# Antibody mutations at the surface of a Sulfitobacter histidine kinase

The starting design is an antibody Fv that sits against a largely helical surface of a histidine kinase from Sulfitobacter. The target sequence may represent just one domain of that protein.

Target sequence: MIDWLKINSLRDEIGKDDFPEVVEIFIEEVAEMISGLPPKGSRDTLGADLHALKGSALNLGFADFANLCQIGETRAANGDAAGIELEPILKCYEESKNAFLSGLENGKLT

Starting design: VH: EVQLVESGGGLVQPGGSLRLSCAASGFTSRLYVNHWVRKAPGKGLEWVARIHEILQMARYADSVKGRFTISADTSKNTAYLQMNSLRAEDTAVYYCSRNELRSSRPLDYWGQGTLVTVSS VL: DIQMTQSPSSLSASVGDRVTITCRASQDIKNKLAWYQEKPGKAPKLLIYSTDTLQSGVPSRFSGSRSGTDFTLTISSLQPEDFATYYCQQYKRPPWTFGQGTKVEIK

Computed backbone of the complex, before any changes:
């Protein structure tokens, strides 16, 4: 679900003082991307939207969420954007986010 | 002194591709948002894309989504705009711009622009 | 998408005049409104951000204000260097969008 080695590496690259701000920005940006998905947004751009979410997920080590975004992106590329089930993807994101935030509070970063 | 320098503009046929670069220098922080903004002849400014450099999170204007890709290479302090499936309406001066992450200031620093002409 | 409607599209003024430019957002953007100055052959320059906060180095004759979704740039006493095109821009939500611009010309 969460690649904590990736997150530790990112924290070290960014710096401990700046990392909490970067986490806030990640959460805000993903929330804005999700708010633009169907039904509010169009399924015409869903493949591109899932591609963007996948890239963000991989950067923070949200491996399971990234995989579901990839599966949806592939369906859109094959002309089946209407068949993409968003609810499992969004549920996986919420679980990943909660695990990530809980892990930050419980000292998973060293 | 901080500086942004665009390059890669030129003449290209409709349907063609072009890659713009924005080389940054003199910036001391590592936490920036990189943007592209364009100005078409006889028209106003249009925001095109942004990327959070460290997070690699990108957003696009609807007019370019699916055709343009913004990227950033932290090791070269350079942002890029890959433009595919170019159209006549993409003809513009392209500016790169940069602001600090979570700054209250949007489009804070600007380059001098590079001209892209899409014409037969 | 949030549309920004800017008026007037152009105006003529003399040095020393008070100039007012308005910008209306199609949705609530809070205070996330910026103003830019553009001169021929030069990149735009950030003048004001967060509706009313002057960028460093911008003269105090420039000011910004808000009433609901209506935003105003005021130049209290126009100077020769202020003849330029001015743009408003919302940055509340992507895609970020500009007004169409206001050209301020010498009378």

All structures and binding effects here are computed predictions, and none comes from an experiment. Residues are numbered sequentially along each chain, not by an antibody scheme.

CDR-H2 supplies the center of the interface, where heavy-chain I54, L55 and M57 lie against a patch that includes target L10, I14, V22, I25, F26 and V30. Around it, heavy-chain R50 and H52 engage target E29, heavy-chain K65 pairs with target D49, and heavy-chain R102 meets a group of glutamates. Light-chain R93 sits near the like charge of target K40. Each design is compared with the best one so far, called the working design.

## 1. Heavy-chain M57F, R102K and S104K

Heavy-chain M57 touches target F26, E29, V30 and S56. Heavy-chain R102 rests on target I25 and pairs with E21, E24 and E28, while heavy-chain S104 has no steady partner. What happens with M57F, R102K and S104K together?

The modelled interface improves, and this becomes the working design. Heavy-chain F57 trades target F26 for M33 and A52, heavy-chain K102 forms salt bridges with target D18 and E21, and heavy-chain K104 stays free. Light-chain R93 leaves target K40 for E32, and heavy-chain I54 gains a backbone hydrogen bond to target N59. Aromatic packing and better charge pairing may both help, but no single mutation can take the credit.

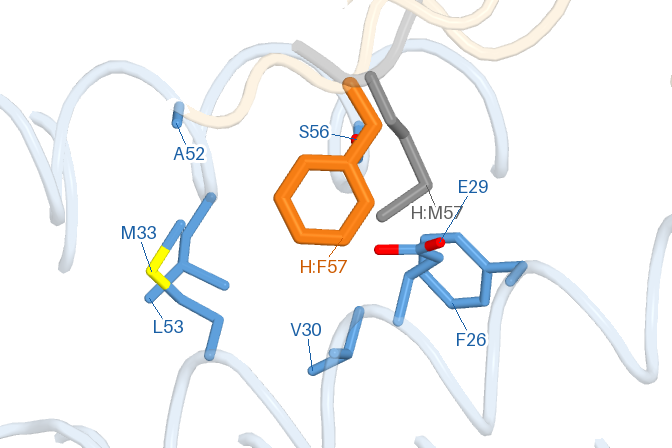
Heavy-chain M57F is shown with the old side chain gray, the new one orange, and target F26, E29, V30, M33, A52, L53 and S56 blue. Here and below, any dashes link polar atoms that lie close in one sampled model; the text counts only contacts that most of the models share.

## 2. Heavy-chain R30M, L31I and L101V

Heavy-chain R30 and L31 in CDR-H1 and L101 in CDR-H3 touch target E13, D18 and I25, respectively. How do R30M, L31I and L101V fare?

They are predicted to weaken binding greatly. The antibody cannot be placed reliably, so its new contacts are unknown. Losing a charge beside a glutamate could matter, as could branching closer to the backbone.

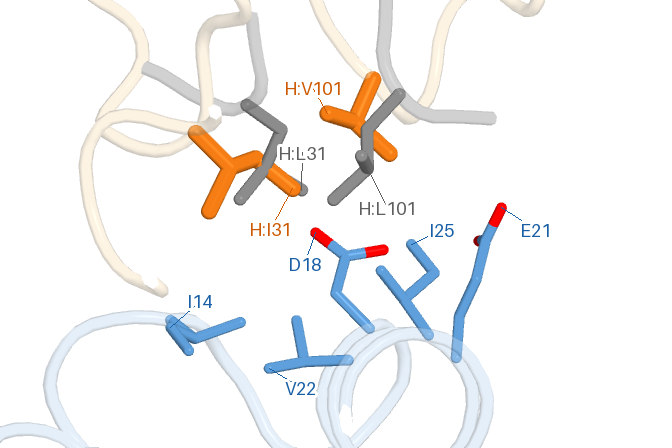
Heavy-chain L31I and L101V appear with target I14, D18, E21, V22 and I25.

## 3. Heavy-chain L31V

Heavy-chain L31 lies against target D18. What does L31V do alone?

The modelled interface deteriorates. Valine touches target I14 instead, and although heavy-chain L101 gains target V22, heavy-chain F57 loses target A52. Leucine's length and shape probably suit this site better.

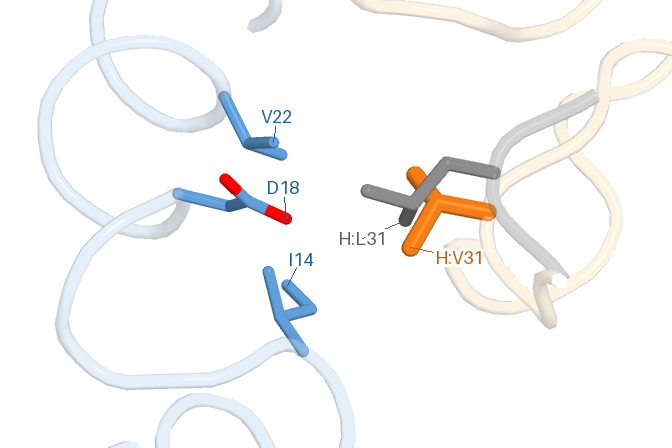
Heavy-chain L31V appears with target I14, D18 and V22.

## 4. Heavy-chain S29K

Heavy-chain S29, in CDR-H1, makes no lasting contact with the target. What is the effect of adding a positive charge through S29K?

Predicted binding is about the same, and the mutation is not kept. Lysine finds no partner either, suggesting that an acidic target does not reward charge placed out of reach. Some contacts elsewhere lapse, including that of heavy-chain L31 with target D18, without evident cost.

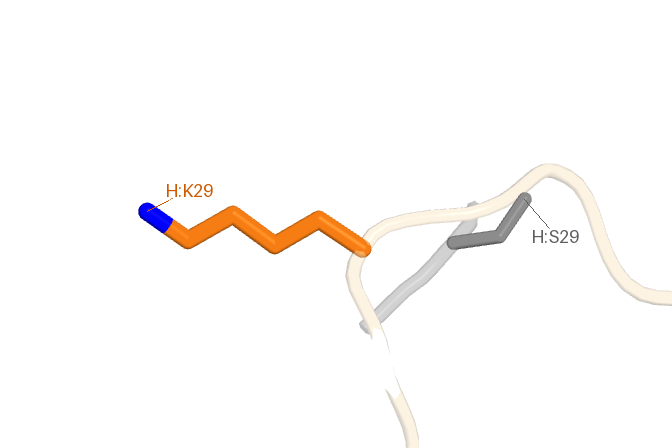
Heavy-chain S29K is shown with no target residue close enough to draw.

## 5. Heavy-chain R50K

Heavy-chain R50, in CDR-H2, forms a salt bridge with target E29. How does R50K compare?

Expected affinity hardly moves, so the working design keeps arginine. Lysine preserves the salt bridge, suggesting that either positive side chain can serve. Target N59 gains contact with heavy-chain Q56 but loses its hydrogen bond to heavy-chain I54.

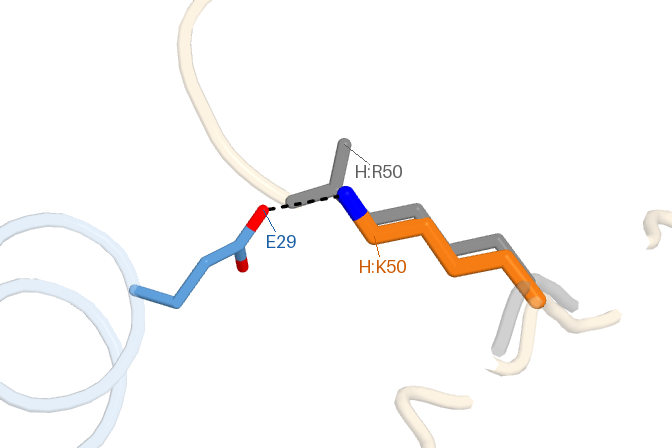
Heavy-chain R50K appears beside target E29.

## 6. Heavy-chain R30K, R50K and R59K

Heavy-chain R30 touches target E13. Heavy-chain R50 and R59 both pair with target E29, and the latter also leans on target M33. What if all three become lysine?

This combination is expected to reduce affinity. The salt bridges survive, but heavy-chain K30 only grazes target E13, heavy-chain K59 lacks the contact with target M33, and heavy-chain H52 loses its hydrogen bond to target E29. Since charge is conserved, arginine's reach or flat guanidinium group may matter at one or more of these sites.

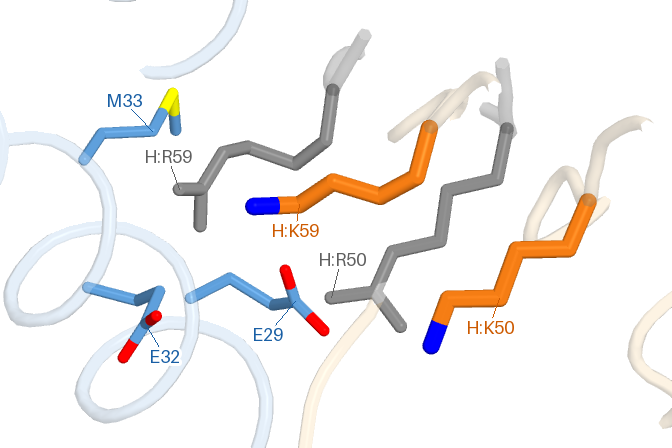
Heavy-chain R59K and R50K appear with target E29, E32 and M33.

## 7. Heavy-chain R30Y, L31F and R59K

Heavy-chain R30 and L31 meet target E13 and D18, while heavy-chain R59 spans target E29 and M33. What follows from R30Y, L31F and R59K?

The modelled interface deteriorates sharply, leaving no dependable arrangement to inspect. Adjacent aromatic rings may crowd CDR-H1, but their effect cannot be separated from the loss of the arginines.

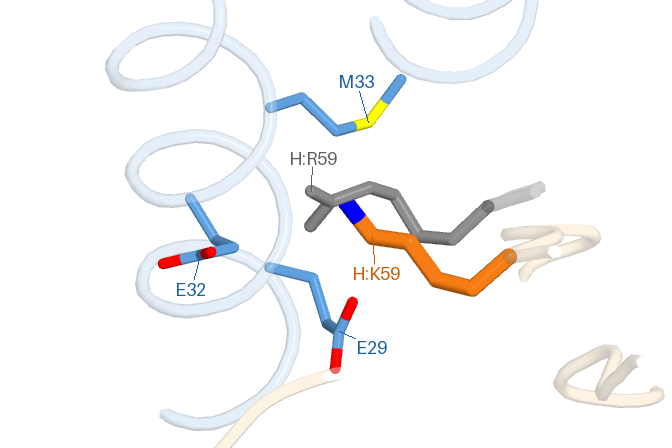
Heavy-chain R59K appears with target E29, E32 and M33.

## 8. Heavy-chain L101M

Heavy-chain L101 rests against target I25. What happens when L101M gives it an unbranched side chain?

The mutation is predicted to strengthen binding and joins the working design. Methionine keeps the contact with target I25 and also reaches V22. Its longer, flexible chain probably fits better across these hydrophobic residues, which lie about a helical turn apart.

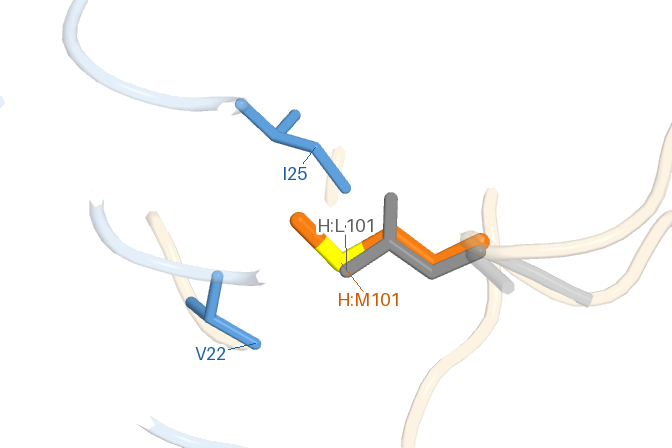
Heavy-chain L101M appears with target V22 and I25.

## 9. Heavy-chain M101P

Heavy-chain M101 now covers target V22 and I25. How does the design respond to M101P?

A large drop in affinity is expected. Proline touches only target I25, and the antibody shifts: heavy-chain H52 and L55 move against that residue too, while heavy-chain I54 loses target E13 and N59. The short ring probably lacks the necessary reach and may also constrain CDR-H3.

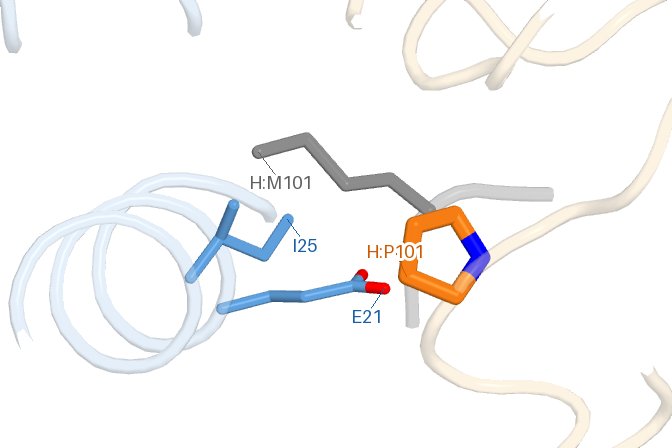
Heavy-chain M101P appears with target E21 and I25, with the old binder laid onto the new pose.

## 10. Heavy-chain L31V

With heavy-chain M101 in place, heavy-chain L31 touches target I14, D18 and V22. What does L31V do in this setting?

It is predicted to weaken binding. Valine merely brushes target I14 and V22 and misses D18, consistent with a side chain too short to fill the space.

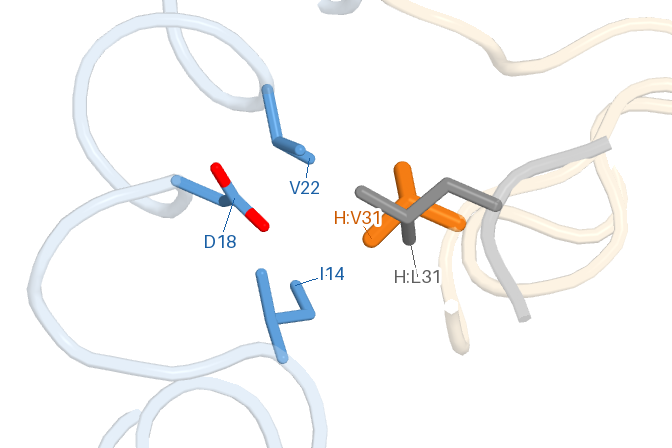
Heavy-chain L31V is shown near target I14, D18 and V22.

## 11. Heavy-chain E100G

Heavy-chain E100, in CDR-H3, has no stable contact with the target. What comes of removing its side chain with E100G?

The change is expected to enhance affinity, and the working design adopts it. Glycine makes no steady contact either, although heavy-chain L55 now reaches target L60. The contacts offer little explanation. Removing a negative charge may ease repulsion from the acidic target, or glycine may let the loop settle differently.

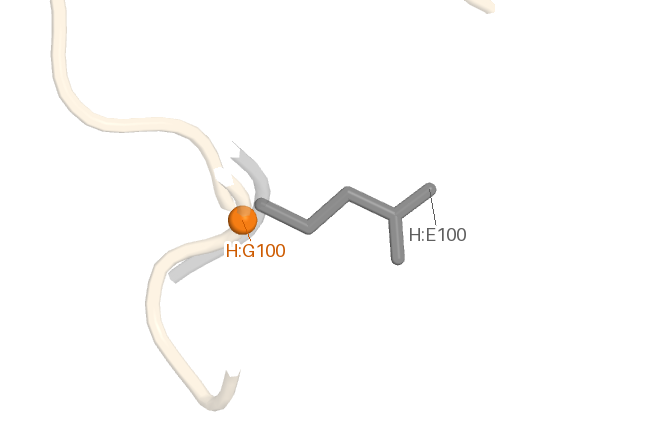
Heavy-chain E100G is shown with no target residue near enough to draw.

## 12. Heavy-chain R30K, F57M and K104R

Heavy-chain R30 now holds target E13 through packing, a salt bridge and a hydrogen bond to its backbone. Heavy-chain F57 contacts target E29, V30, M33, A52, L53 and S56, while heavy-chain K104 is unpaired. What is the net effect of R30K, F57M and K104R?

The modelled interface deteriorates. Heavy-chain K30 lets go of target E13, and heavy-chain M57 regains target F26 but gives up M33, A52 and L53. A new salt bridge between heavy-chain R104 and target E21 apparently cannot offset these losses.

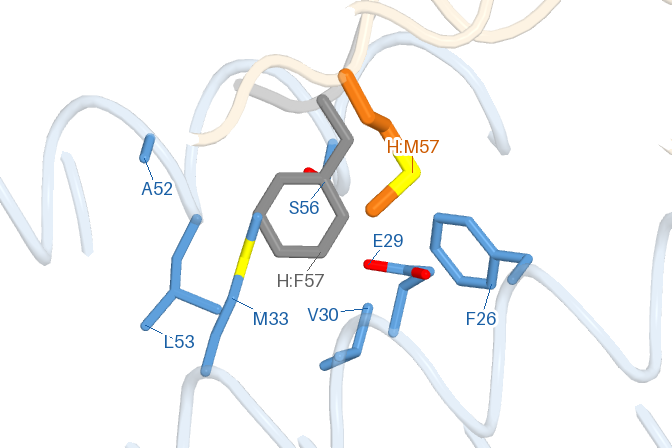
Heavy-chain F57M appears with target F26, E29, V30, M33, A52, L53 and S56.

## 13. Heavy-chain L31V

In the working design carrying heavy-chain G100, heavy-chain L31 sits against target D18 and V22. How does L31V fare here?

Predicted binding weakens markedly. Valine has no persistent contact, and heavy-chain L55 loses target L60, though heavy-chain R59 gains a salt bridge to target E29. Insufficient reach is again the likely problem.

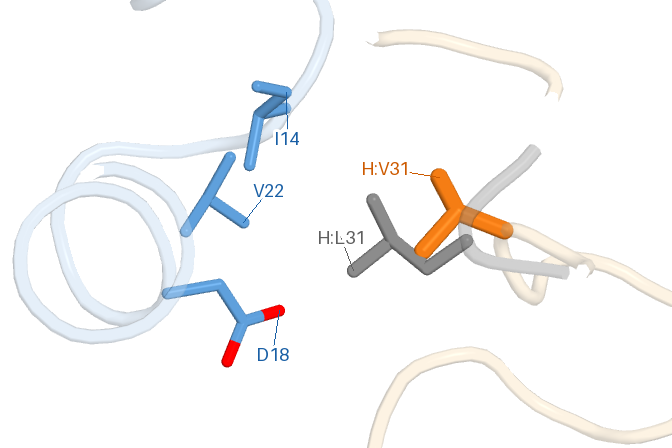
Heavy-chain L31V is drawn alongside target I14, D18 and V22.

## 14. Heavy-chain R30K, F57M and M101P

Heavy-chain R30 holds target E13, heavy-chain F57 occupies the patch around target M33 and A52, and heavy-chain M101 covers target V22 and I25. What do R30K, F57M and M101P do together?

They are expected to reduce affinity greatly. Heavy-chain K30 disengages, heavy-chain M57 reaches target F26 but misses M33, A52 and L53, and heavy-chain P101 only skims target E21. Heavy-chain L55 also loses target S56 and L60. The cost probably reflects loosening across all the heavy-chain CDRs.

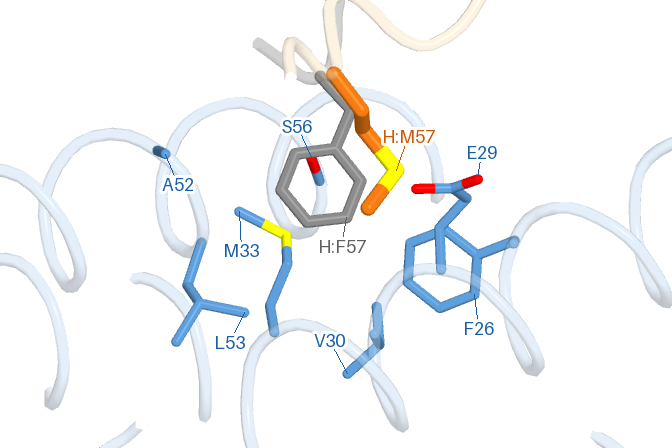
Heavy-chain F57M is shown among target F26, E29, V30, M33, A52, L53 and S56.

## 15. Light-chain W96L

Light-chain W96, in CDR-L3, does not consistently touch the target. What results from W96L?

The modelled interface is about as good as before, and the working design retains tryptophan. Leucine also stays clear of the target, which may explain the tolerance, although heavy-chain H52 loses its hydrogen bond to target E29.

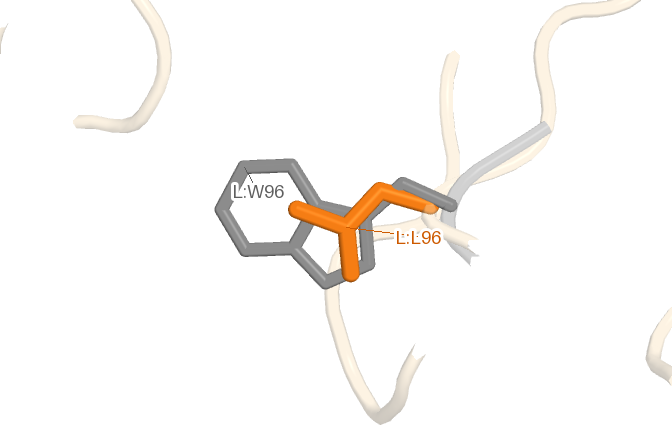
Light-chain W96L is shown with no target residue close enough to include.

## 16. Heavy-chain L31Y, L55I and R59K

Heavy-chain L31 touches target D18 and V22, and heavy-chain R59 touches target M33. Heavy-chain L55 nestles against target F26 and L60, with a backbone hydrogen bond to target S56. How do L31Y, L55I and R59K affect the complex?

Binding is predicted to weaken severely, and no trustworthy placement of the antibody emerges. Tyrosine's bulk or isoleucine's different branching might disturb the fit, but there are no contacts to identify the cause.

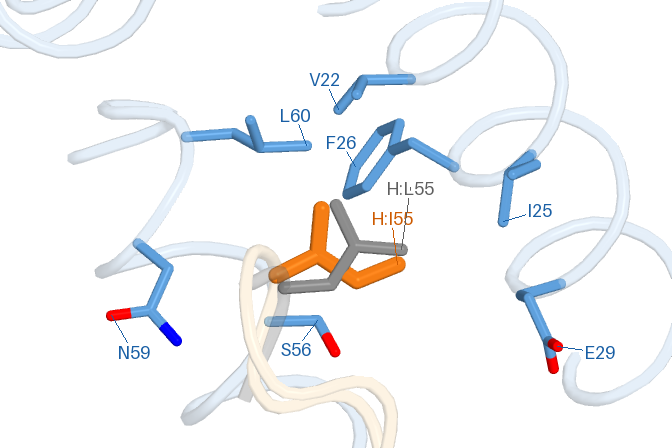
Heavy-chain L55I appears with target V22, I25, F26, E29, S56, N59 and L60.

## 17. Heavy-chain M101P

Heavy-chain M101 still lies across target V22 and I25. What does M101P do alone, now that glycine precedes it?

The modelled interface deteriorates greatly. Proline makes only glancing contact with target E21 and I25, heavy-chain F57 loses target A52, and light-chain R93 loses its salt bridge to target E32. A flexible neighbor apparently cannot compensate for proline's short, rigid ring.

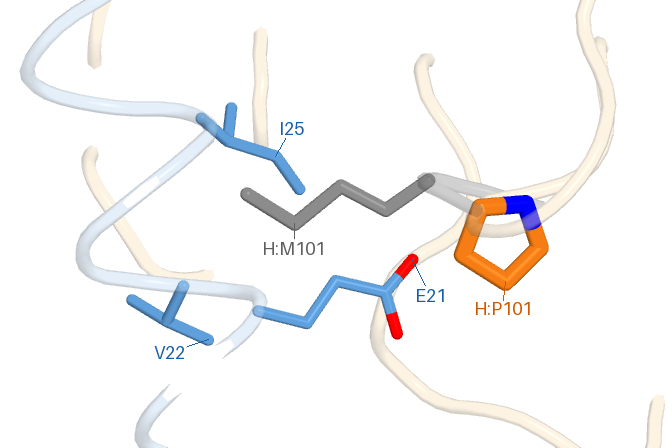
Heavy-chain M101P appears with target E21, V22 and I25.

## What the predictions favor

The best overall is design 11, which carries heavy-chain M57F, E100G, L101M, R102K and S104K. Its modelled interface improves greatly on the start, though the structure is predicted with only moderate confidence.

Final design: VH: EVQLVESGGGLVQPGGSLRLSCAASGFTSRLYVNHWVRKAPGKGLEWVARIHEILQFARYADSVKGRFTISADTSKNTAYLQMNSLRAEDTAVYYCSRNGMKSKRPLDYWGQGTLVTVSS VL: DIQMTQSPSSLSASVGDRVTITCRASQDIKNKLAWYQEKPGKAPKLLIYSTDTLQSGVPSRFSGSRSGTDFTLTISSLQPEDFATYYCQQYKRPPWTFGQGTKVEIK

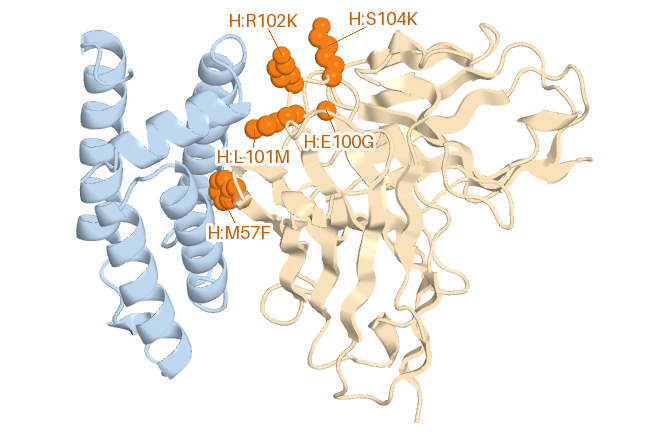
The whole final complex shows the target in pale blue, the binder in pale orange, and side chains that differ from the start as orange spheres.

The predictions favor a hydrophobic center built on CDR-H2. Heavy-chain I54 covers target L10 and I14, heavy-chain L55 meets target F26 and L60, and heavy-chain F57 spans target V30, M33, A52 and L53, although the ring's benefit is never tested alone. Single mutations give firmer support to a long, flexible methionine at heavy-chain 101, against target V22 and I25, and to leucine at heavy-chain 31, against target D18 and V22.

Around that center, they favor positive side chains within reach of acidic partners: heavy-chain R30, R50, K65 and K102 at target E13, E29, D49 and the D18/E21 pair, respectively, and light-chain R93 at target E32. Lysine serves about as well at heavy-chain 50. Arginine looks safer at heavy-chain 30 and 59, though that evidence comes only from combined mutations. At heavy-chain 100, glycine is preferred to glutamate.

The clearest changes to avoid are valine at heavy-chain 31 and proline at heavy-chain 101, each of which is predicted to weaken binding in every setting tried. Aromatic residues at heavy-chain 30 and 31 also warrant caution, since they appear only in combinations whose modelled interfaces deteriorate sharply.